# Fitting a helical minibinder to a YHS domain-containing protein

The binder covers a surface made mostly of loops on its target, a YHS domain-containing protein from Pseudomonadota. Serines, threonines and acidic side chains line this surface, alongside a small nonpolar patch. The binder is a 93-residue minibinder that meets it with its first two helices and the loop between them. All structures and binding outcomes here are computed predictions, not measurements.

Target sequence: MTLTRRRAIAIALASMTAGFPVLAEELISTDSSNLALSGYDPVAYFTQSKPVEGSPDINLEWQGANWQFASPEHRAMFADNPDKYAPRYGGFCAGGMSLGRKTVVDPEAWMIVDGKLFMGGSHGAIAYMEKDTDEKIAKADKNWETLGVTN

Starting binder sequence: SKEERILKKGIRDFERLFIKELGDELTYEDQQKLKAIGQKVHAEFGKNFSKKNLKELRKFLKEKAKSFKNKKQKKVFKRLSRKLIRKLARELA

Here is the predicted structure of the unmutated complex.
Amino acid sequence: MTLTRRRAIAIALASMTAGFPVLAEELISTDSSNLALSGYDPVAYFTQSKPVEGSPDINLEWQGANWQFASPEHRAMFADNPDKYAPRYGGFCAGGMSLGRKTVVDPEAWMIVDGKLFMGGSHGAIAYMEKDTDEKIAKADKNWETLGVTN
Amino acid sequence: SKEERILKKGIRDFERLFIKELGDELTYEDQQKLKAIGQKVHAEFGKNFSKKNLKELRKFLKEKAKSFKNKKQKKVFKRLSRKLIRKLARELA
Repeated sequence: MTLTRRRAIAIALASMTAGFPVLAEELISTDSSNLALSGYDPVAYFTQSKPVEGSPDINLEWQGANWQFASPEHRAMFADNPDKYAPRYGGFCAGGMSLGRKTVVDPEAWMIVDGKLFMGGSHGAIAYMEKDTDEKIAKADKNWETLGVTN
Repeated sequence: SKEERILKKGIRDFERLFIKELGDELTYEDQQKLKAIGQKVHAEFGKNFSKKNLKELRKFLKEKAKSFKNKKQKKVFKRLSRKLIRKLARELA
């Protein structure tokens, strides 16, 4: 059972007590064109260990956002296992999330920890996450339970 | 169209550069403001975009710069808006 499912259940209960419908979903950080990760290929961080821009012609809609890929192979890999390749916290800054905030990211500021992609709003935010990493990830996971829902 | 793609890429690059230059100084509210401005550009200028629209787009962005109360954010927005307009002018020539 995914974290998204547990948060949806919690929001549904809160919605029932406030009289609000149950349809809280994961929030994906997007730009004005509904493009996730500024069009960078989320799979390339794993396969090439560097930020790679995707192509507008190689795309996929997932979780209400448009994702772009550098190759049809990467698009297929993402489609087959999006939870593996999608950045944690909807693509919001992990450092900001550990401090209880949603902060937009720089696609060039990233890290992979235990097979999961984390983004930063800056290289400084990634440097922050590199100290006491497990503790900060635990804080970010907890804060995401609250901030990962949308009104 | 080719012109619509040029505008879309230009706005995406503008937003990315704004975020990159300001980094951790951007709040979620600031990001949402930037996103809303970009959405309005797509809605008002996205169809039938051409060189004829550049003066109006420049004027629109200059006005939207006023919505940023932080002086550094406003200064960066204005500078990147001018850069965007010059780039679009070259690509639409």

In the starting complex, binder E15, K35, Q39 and H42 gather around target S32. Binder I19 and Q31 rest against target V104, and binder Y28 lies on target F92 and K102. Each variant is built from, and compared with, the template, meaning the best design so far.

## Around the target's serine-rich loop

Predicted binding to the target, given R12->L in the binder's first helix, stays about level. The arginine rests on target L35, whereas the leucine lies against target D31 and S33. One packing arrangement seems to replace another of similar value, and the starting design remains the template.

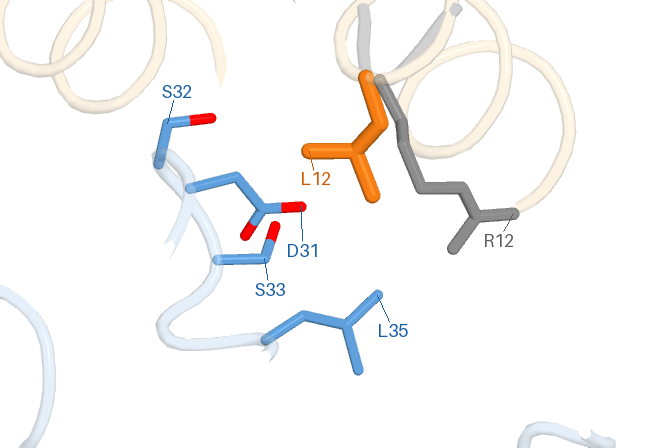
R12->L near target D31, S32, S33 and L35, with the old binder laid onto the new pose, the old side chain in gray, the new one in orange and target residues in blue. In every panel, a dashed line is a polar contact in that particular model; the text goes by what most predictions agree on, which may be fewer bonds.

With E15->G in the first helix and L26->P in the connecting loop, modelled binding weakens sharply. Binder E15 hydrogen-bonds to target S32, including its backbone, and binder L26 grazes target T103; neither replacement keeps a steady contact. Binder H42 also trades its hydrogen bond to target S33 for packing, while binder R5 gains a salt bridge to target D57. Losing the glutamate is a plausible cause, but proline restricts the backbone and may contribute. Neither mutation is kept.

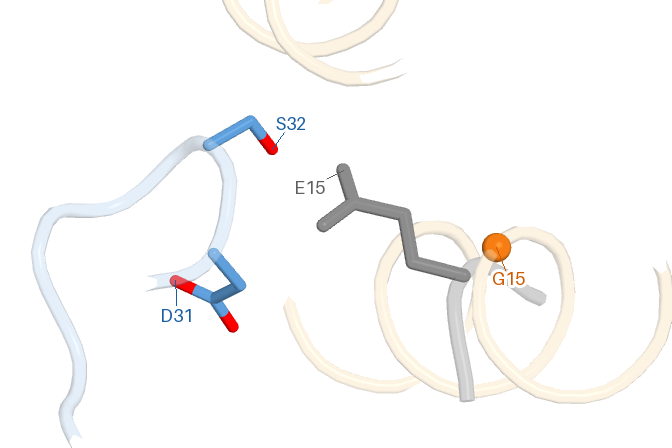
E15->G beside target D31 and S32.

Assuming the binder acquires K35->T in its second helix, the complex is expected to be far less stable. The lysine stretches along target D31 and S32 and hydrogen-bonds to target T30. Threonine is short, branched and less suited to a helix, so it probably cannot do the same, although this variant cannot be placed reliably on the target. The template keeps K35.

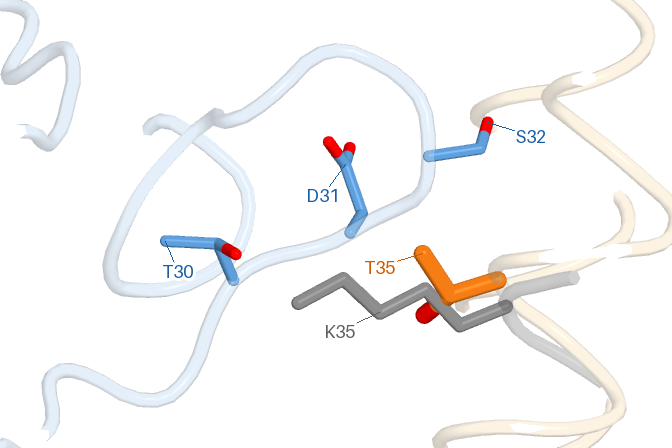
K35->T beside target T30, D31 and S32.

Swap in K35->N and the design ends up a weaker binder in the prediction. Asparagine still lies against target D31 and S32, and it hydrogen-bonds to the backbone of target T30 and S32. Packing shifts elsewhere, with gains for binder D24, L26 and Y28 and losses for binder R12 and H42. Both replacements at position 35 remove length and a positive charge beside the acidic target D31, which may explain why neither matches lysine. The template is unchanged.

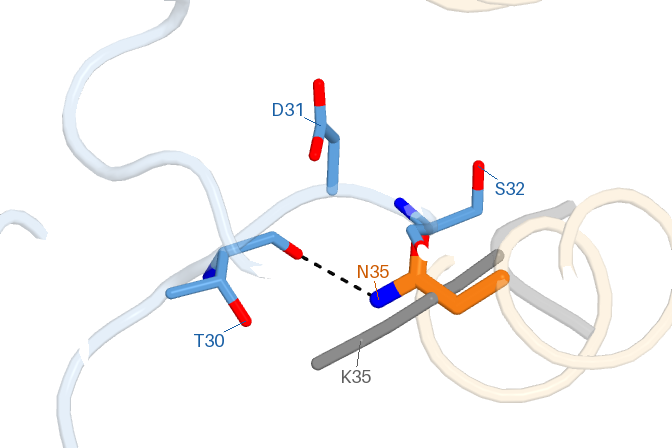
K35->N beside target T30, D31 and S32.

## The patch around target V104

The complex formed by the target and the binder bearing Q31->M is predicted to be tighter than with the template. This second-helix position touches target V104 before and after, but methionine offers the valine a flexible, nonpolar surface in place of an amide that is costly to bury. Binder L26 also settles against that valine, and binder R16 gains a hydrogen bond to target Y40, so the benefit may be partly indirect. This variant becomes the template.

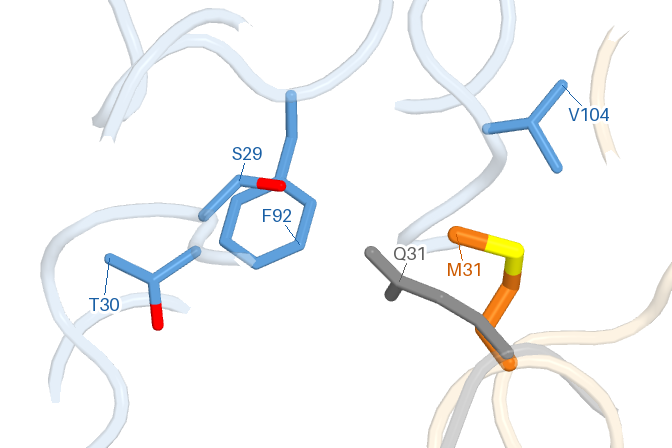
Q31->M among target S29, T30, F92 and V104.

Computed binding, given L26->Q in the binder's loop, rises. Leucine only leans on target V104, whereas glutamine lies against both T103 and V104 of the target and hydrogen-bonds to the valine's backbone. Even a nonpolar residue has polar main-chain atoms, and pairing with them appears to outweigh the loss of packing between binder K35 and target S32. The template now carries M31 and Q26.

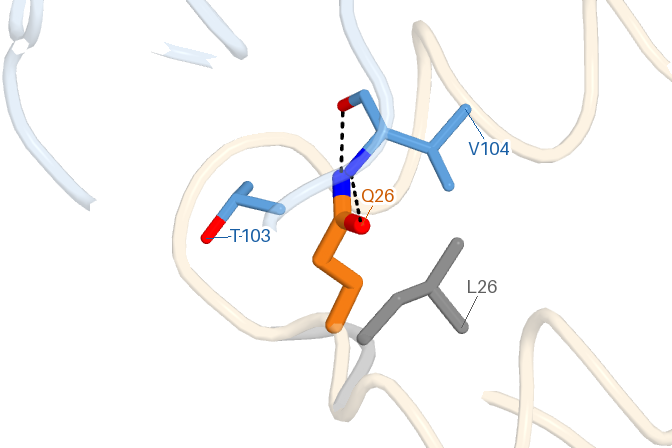
L26->Q beside target T103 and V104.

With R12->A and Q26->V together, predicted binding weakens. Alanine gives up the contact with target L35 and only brushes target D31. Valine still touches target V104, but its side chain cannot hydrogen-bond to the backbone and no longer reaches target T103. The result fits a preference for glutamine at binder position 26, though the cost cannot be divided between the mutations. Both are discarded.

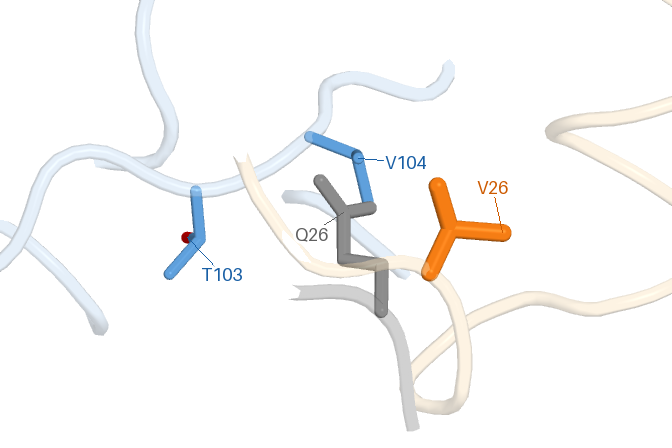
Q26->V beside target T103 and V104.

## Along the binder's helices

If the binder acquires G38->M in its second helix, the modelled complex is about as stable as before. Like glycine, methionine makes only glancing contact with target S32. Binder R16 and K35 gain packing on target S38 and S32, respectively, while binder R12 leaves target L35. Methionine generally favors a helix more than glycine does, but no net benefit appears, and the template stands.

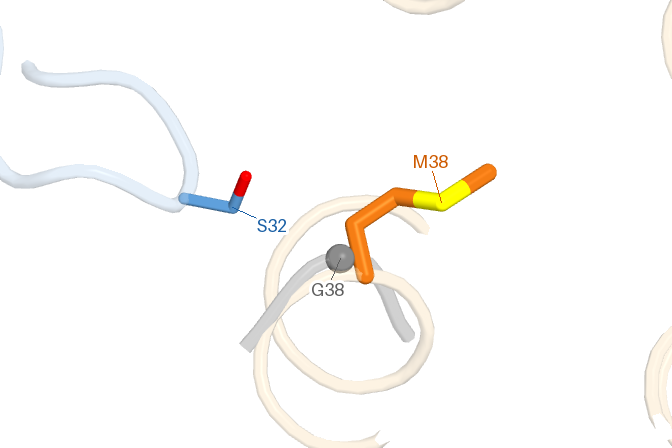
G38->M near target S32.

Swap in K2->L and G38->M, and the variant is predicted to bind much like the template. Binder position 2 has no lasting contact with the target as either lysine or leucine, and position 38 again only skims target S32. Binder K35 regains its packing on that serine with little apparent effect. Neither mutation is carried forward from this variant.

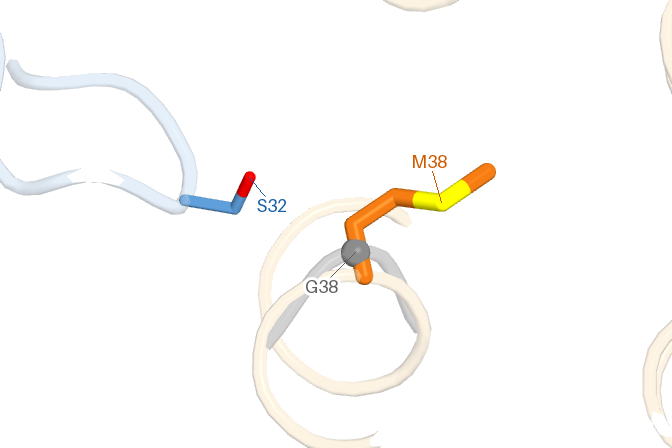
G38->M, from the variant with K2->L, near target S32.

The complex with a binder bearing R16->F in the first helix is expected to be far looser than with the template. The arginine hydrogen-bonds to target Y40 and forms a salt bridge with target E53. Phenylalanine can do neither; it rests on target P107 instead, and the binder shifts on the target. This suggests that the arginine helps set the binder's orientation, and the template retains it.

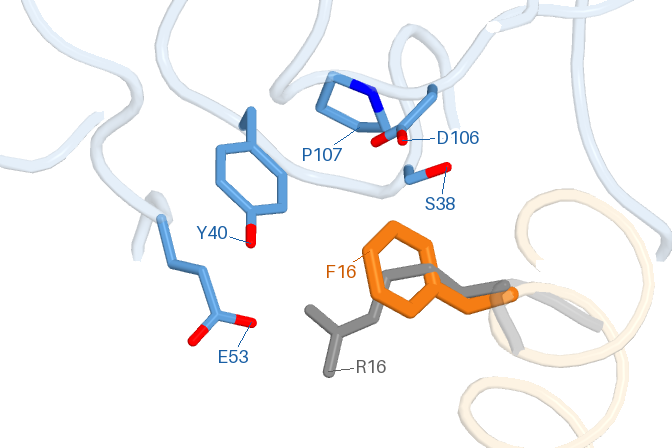
R16->F among target S38, Y40, E53, D106 and P107.

Predicted binding, given R12->L and G38->M, rises. Binder position 12 moves its contact from target L35 to S38, while position 38 still only grazes target S32. Binder R16 gains a hydrogen bond to the backbone of target S38, and binder I19 gains packing against target D106. The new contacts lie along the first helix, which hints at a role for leucine. Yet R12->L made little difference in the starting design, so the gain may depend on M38 or on the mutations adopted since. Both mutations enter the template.

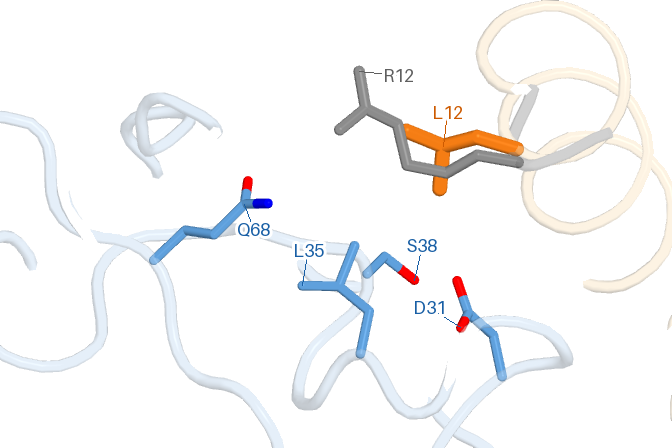
R12->L among target D31, L35, S38 and Q68.

## Polar side chains across the interface

With E15->D and Y28->F, computed binding weakens greatly. Aspartate, one methylene shorter than glutamate, loses the hydrogen bonds to target S32 yet stays near the like charge of target D31. On the second helix, phenylalanine keeps the tyrosine's contacts with target F92 and K102 and adds target N151. The contacts point toward the shortened acid as the cause, but the missing tyrosine hydroxyl is not tested separately. The template keeps E15 and Y28.

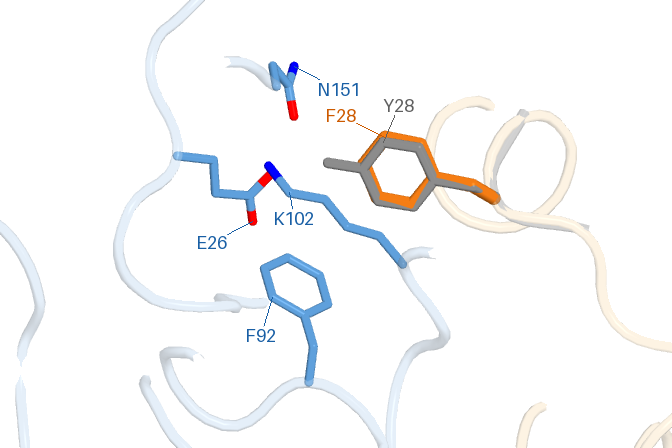
Y28->F among target E26, F92, K102 and N151.

Assuming the binder acquires Q26->L, the complex is predicted to be much less stable. The restored leucine touches target V104 but loses the hydrogen bond to its backbone and the contact with target T103. This exchange has now been made alone in both directions, and each time glutamine is favored, supporting the idea that its amide supplies what nonpolar packing cannot. Q26 stays in the template.

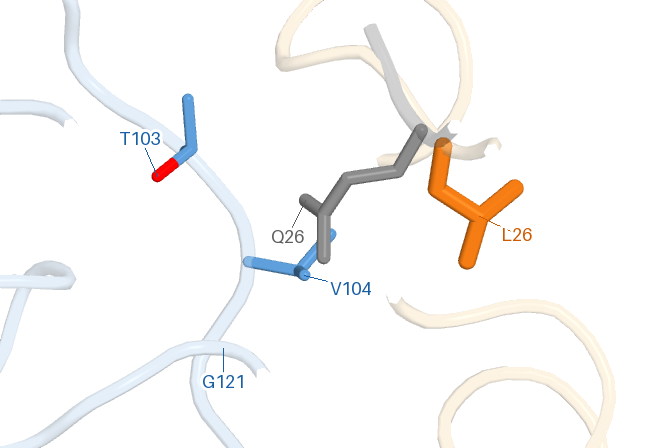
Q26->L beside target T103, V104 and G121.

Swap in E15->L and the design is modelled as a far weaker binder. Removing a negative charge near target D31 might seem helpful, but the leucine side chain cannot hydrogen-bond to target S32. No dependable pose emerges, so its new contacts are unknown. Together with the glycine and aspartate variants, this single mutation suggests that glutamate's hydrogen bonds are worth more than the repulsion costs. The template is unchanged.

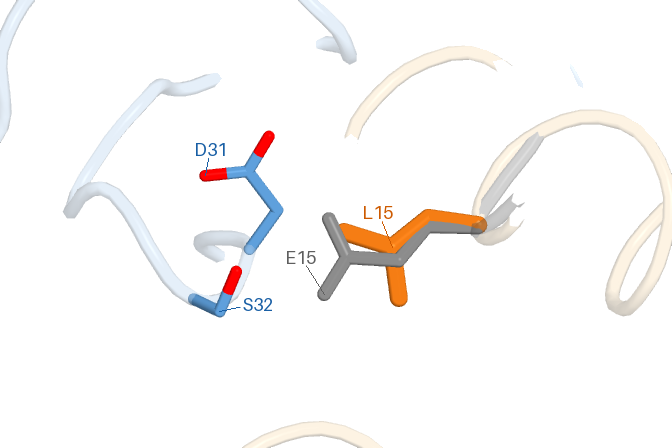
E15->L beside target D31 and S32, with the variant laid onto the earlier design's pose.

The complex formed by the target and the binder bearing R16->E and K20->M is predicted to be far looser than with the template. Binder R16 pairs with target E53 and hydrogen-bonds to the backbone of target S38, while binder K20 pairs with target D106. Reversing one charge and removing the other presumably spoils the match to this acidic surface. The variant's placement is too uncertain to confirm that, and the mutations' effects cannot be separated. Neither is kept.

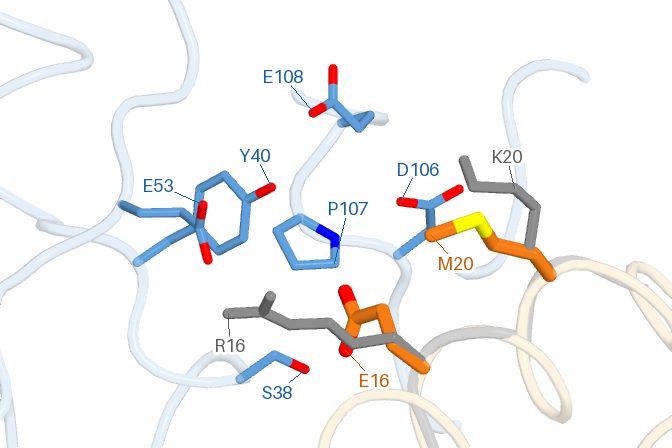
R16->E and K20->M near target S38, Y40, E53, D106, P107 and E108, with the variant laid onto the earlier design's pose.

Expected binding, given R16->F alone in the current template, drops steeply. An aromatic ring cannot reproduce the arginine's salt bridge to target E53 or its hydrogen bond to the backbone of target S38, and this time no trustworthy pose is found. A large loss on two different templates suggests that the position needs charge and hydrogen bonding more than bulk. The template keeps R16.

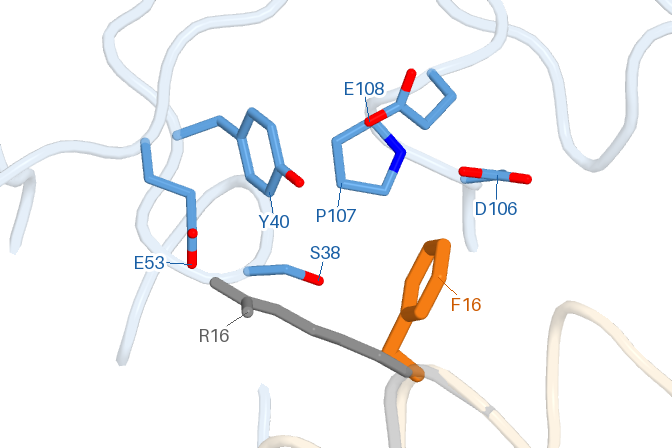
R16->F near target S38, Y40, E53, D106, P107 and E108, with the variant laid onto the earlier design's pose.

## The interface as a whole

The best design carries R12->L, L26->Q, Q31->M and G38->M. It is predicted to bind far better than the starting design, and its interface is modelled with confidence.

Final binder sequence: SKEERILKKGILDFERLFIKELGDEQTYEDMQKLKAIMQKVHAEFGKNFSKKNLKELRKFLKEKAKSFKNKKQKKVFKRLSRKLIRKLARELA

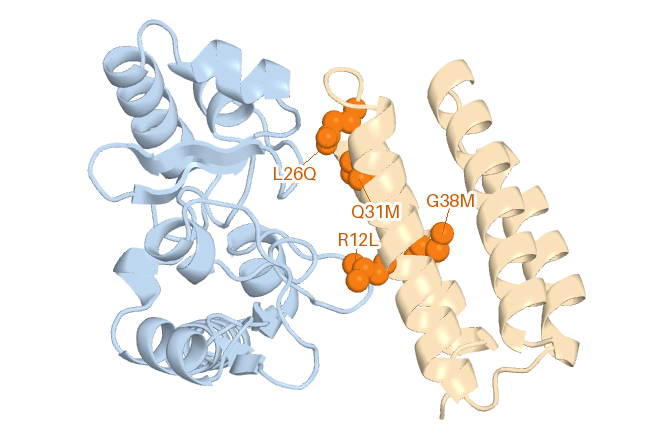
The whole final complex, with the target in pale blue, the binder in pale orange and side chains that differ from the start as orange spheres.

The predictions favor a binder whose long polar side chains reach the target's loops. The best supported are glutamate at binder position 15 for target S32, arginine at 16 for target E53 and S38, glutamine at 26 for the backbone of target V104, and lysine at 35 for target T30 through S32. Beside the side chain of target V104, methionine is favored over glutamine at binder position 31. Binder L12 and M38 help when added together, although neither helped where tried alone.

Binder I19, D24, Q39 and H42 also contact the target but are never varied, and binder K20 and Y28 change only alongside other residues, so their individual importance remains open. The changes to avoid, according to the predictions, are shortening binder E15 or K35, removing the positive charge that faces target E53, and putting nonpolar side chains in place of the hydrogen-bonding ones at binder positions 15, 16 and 26.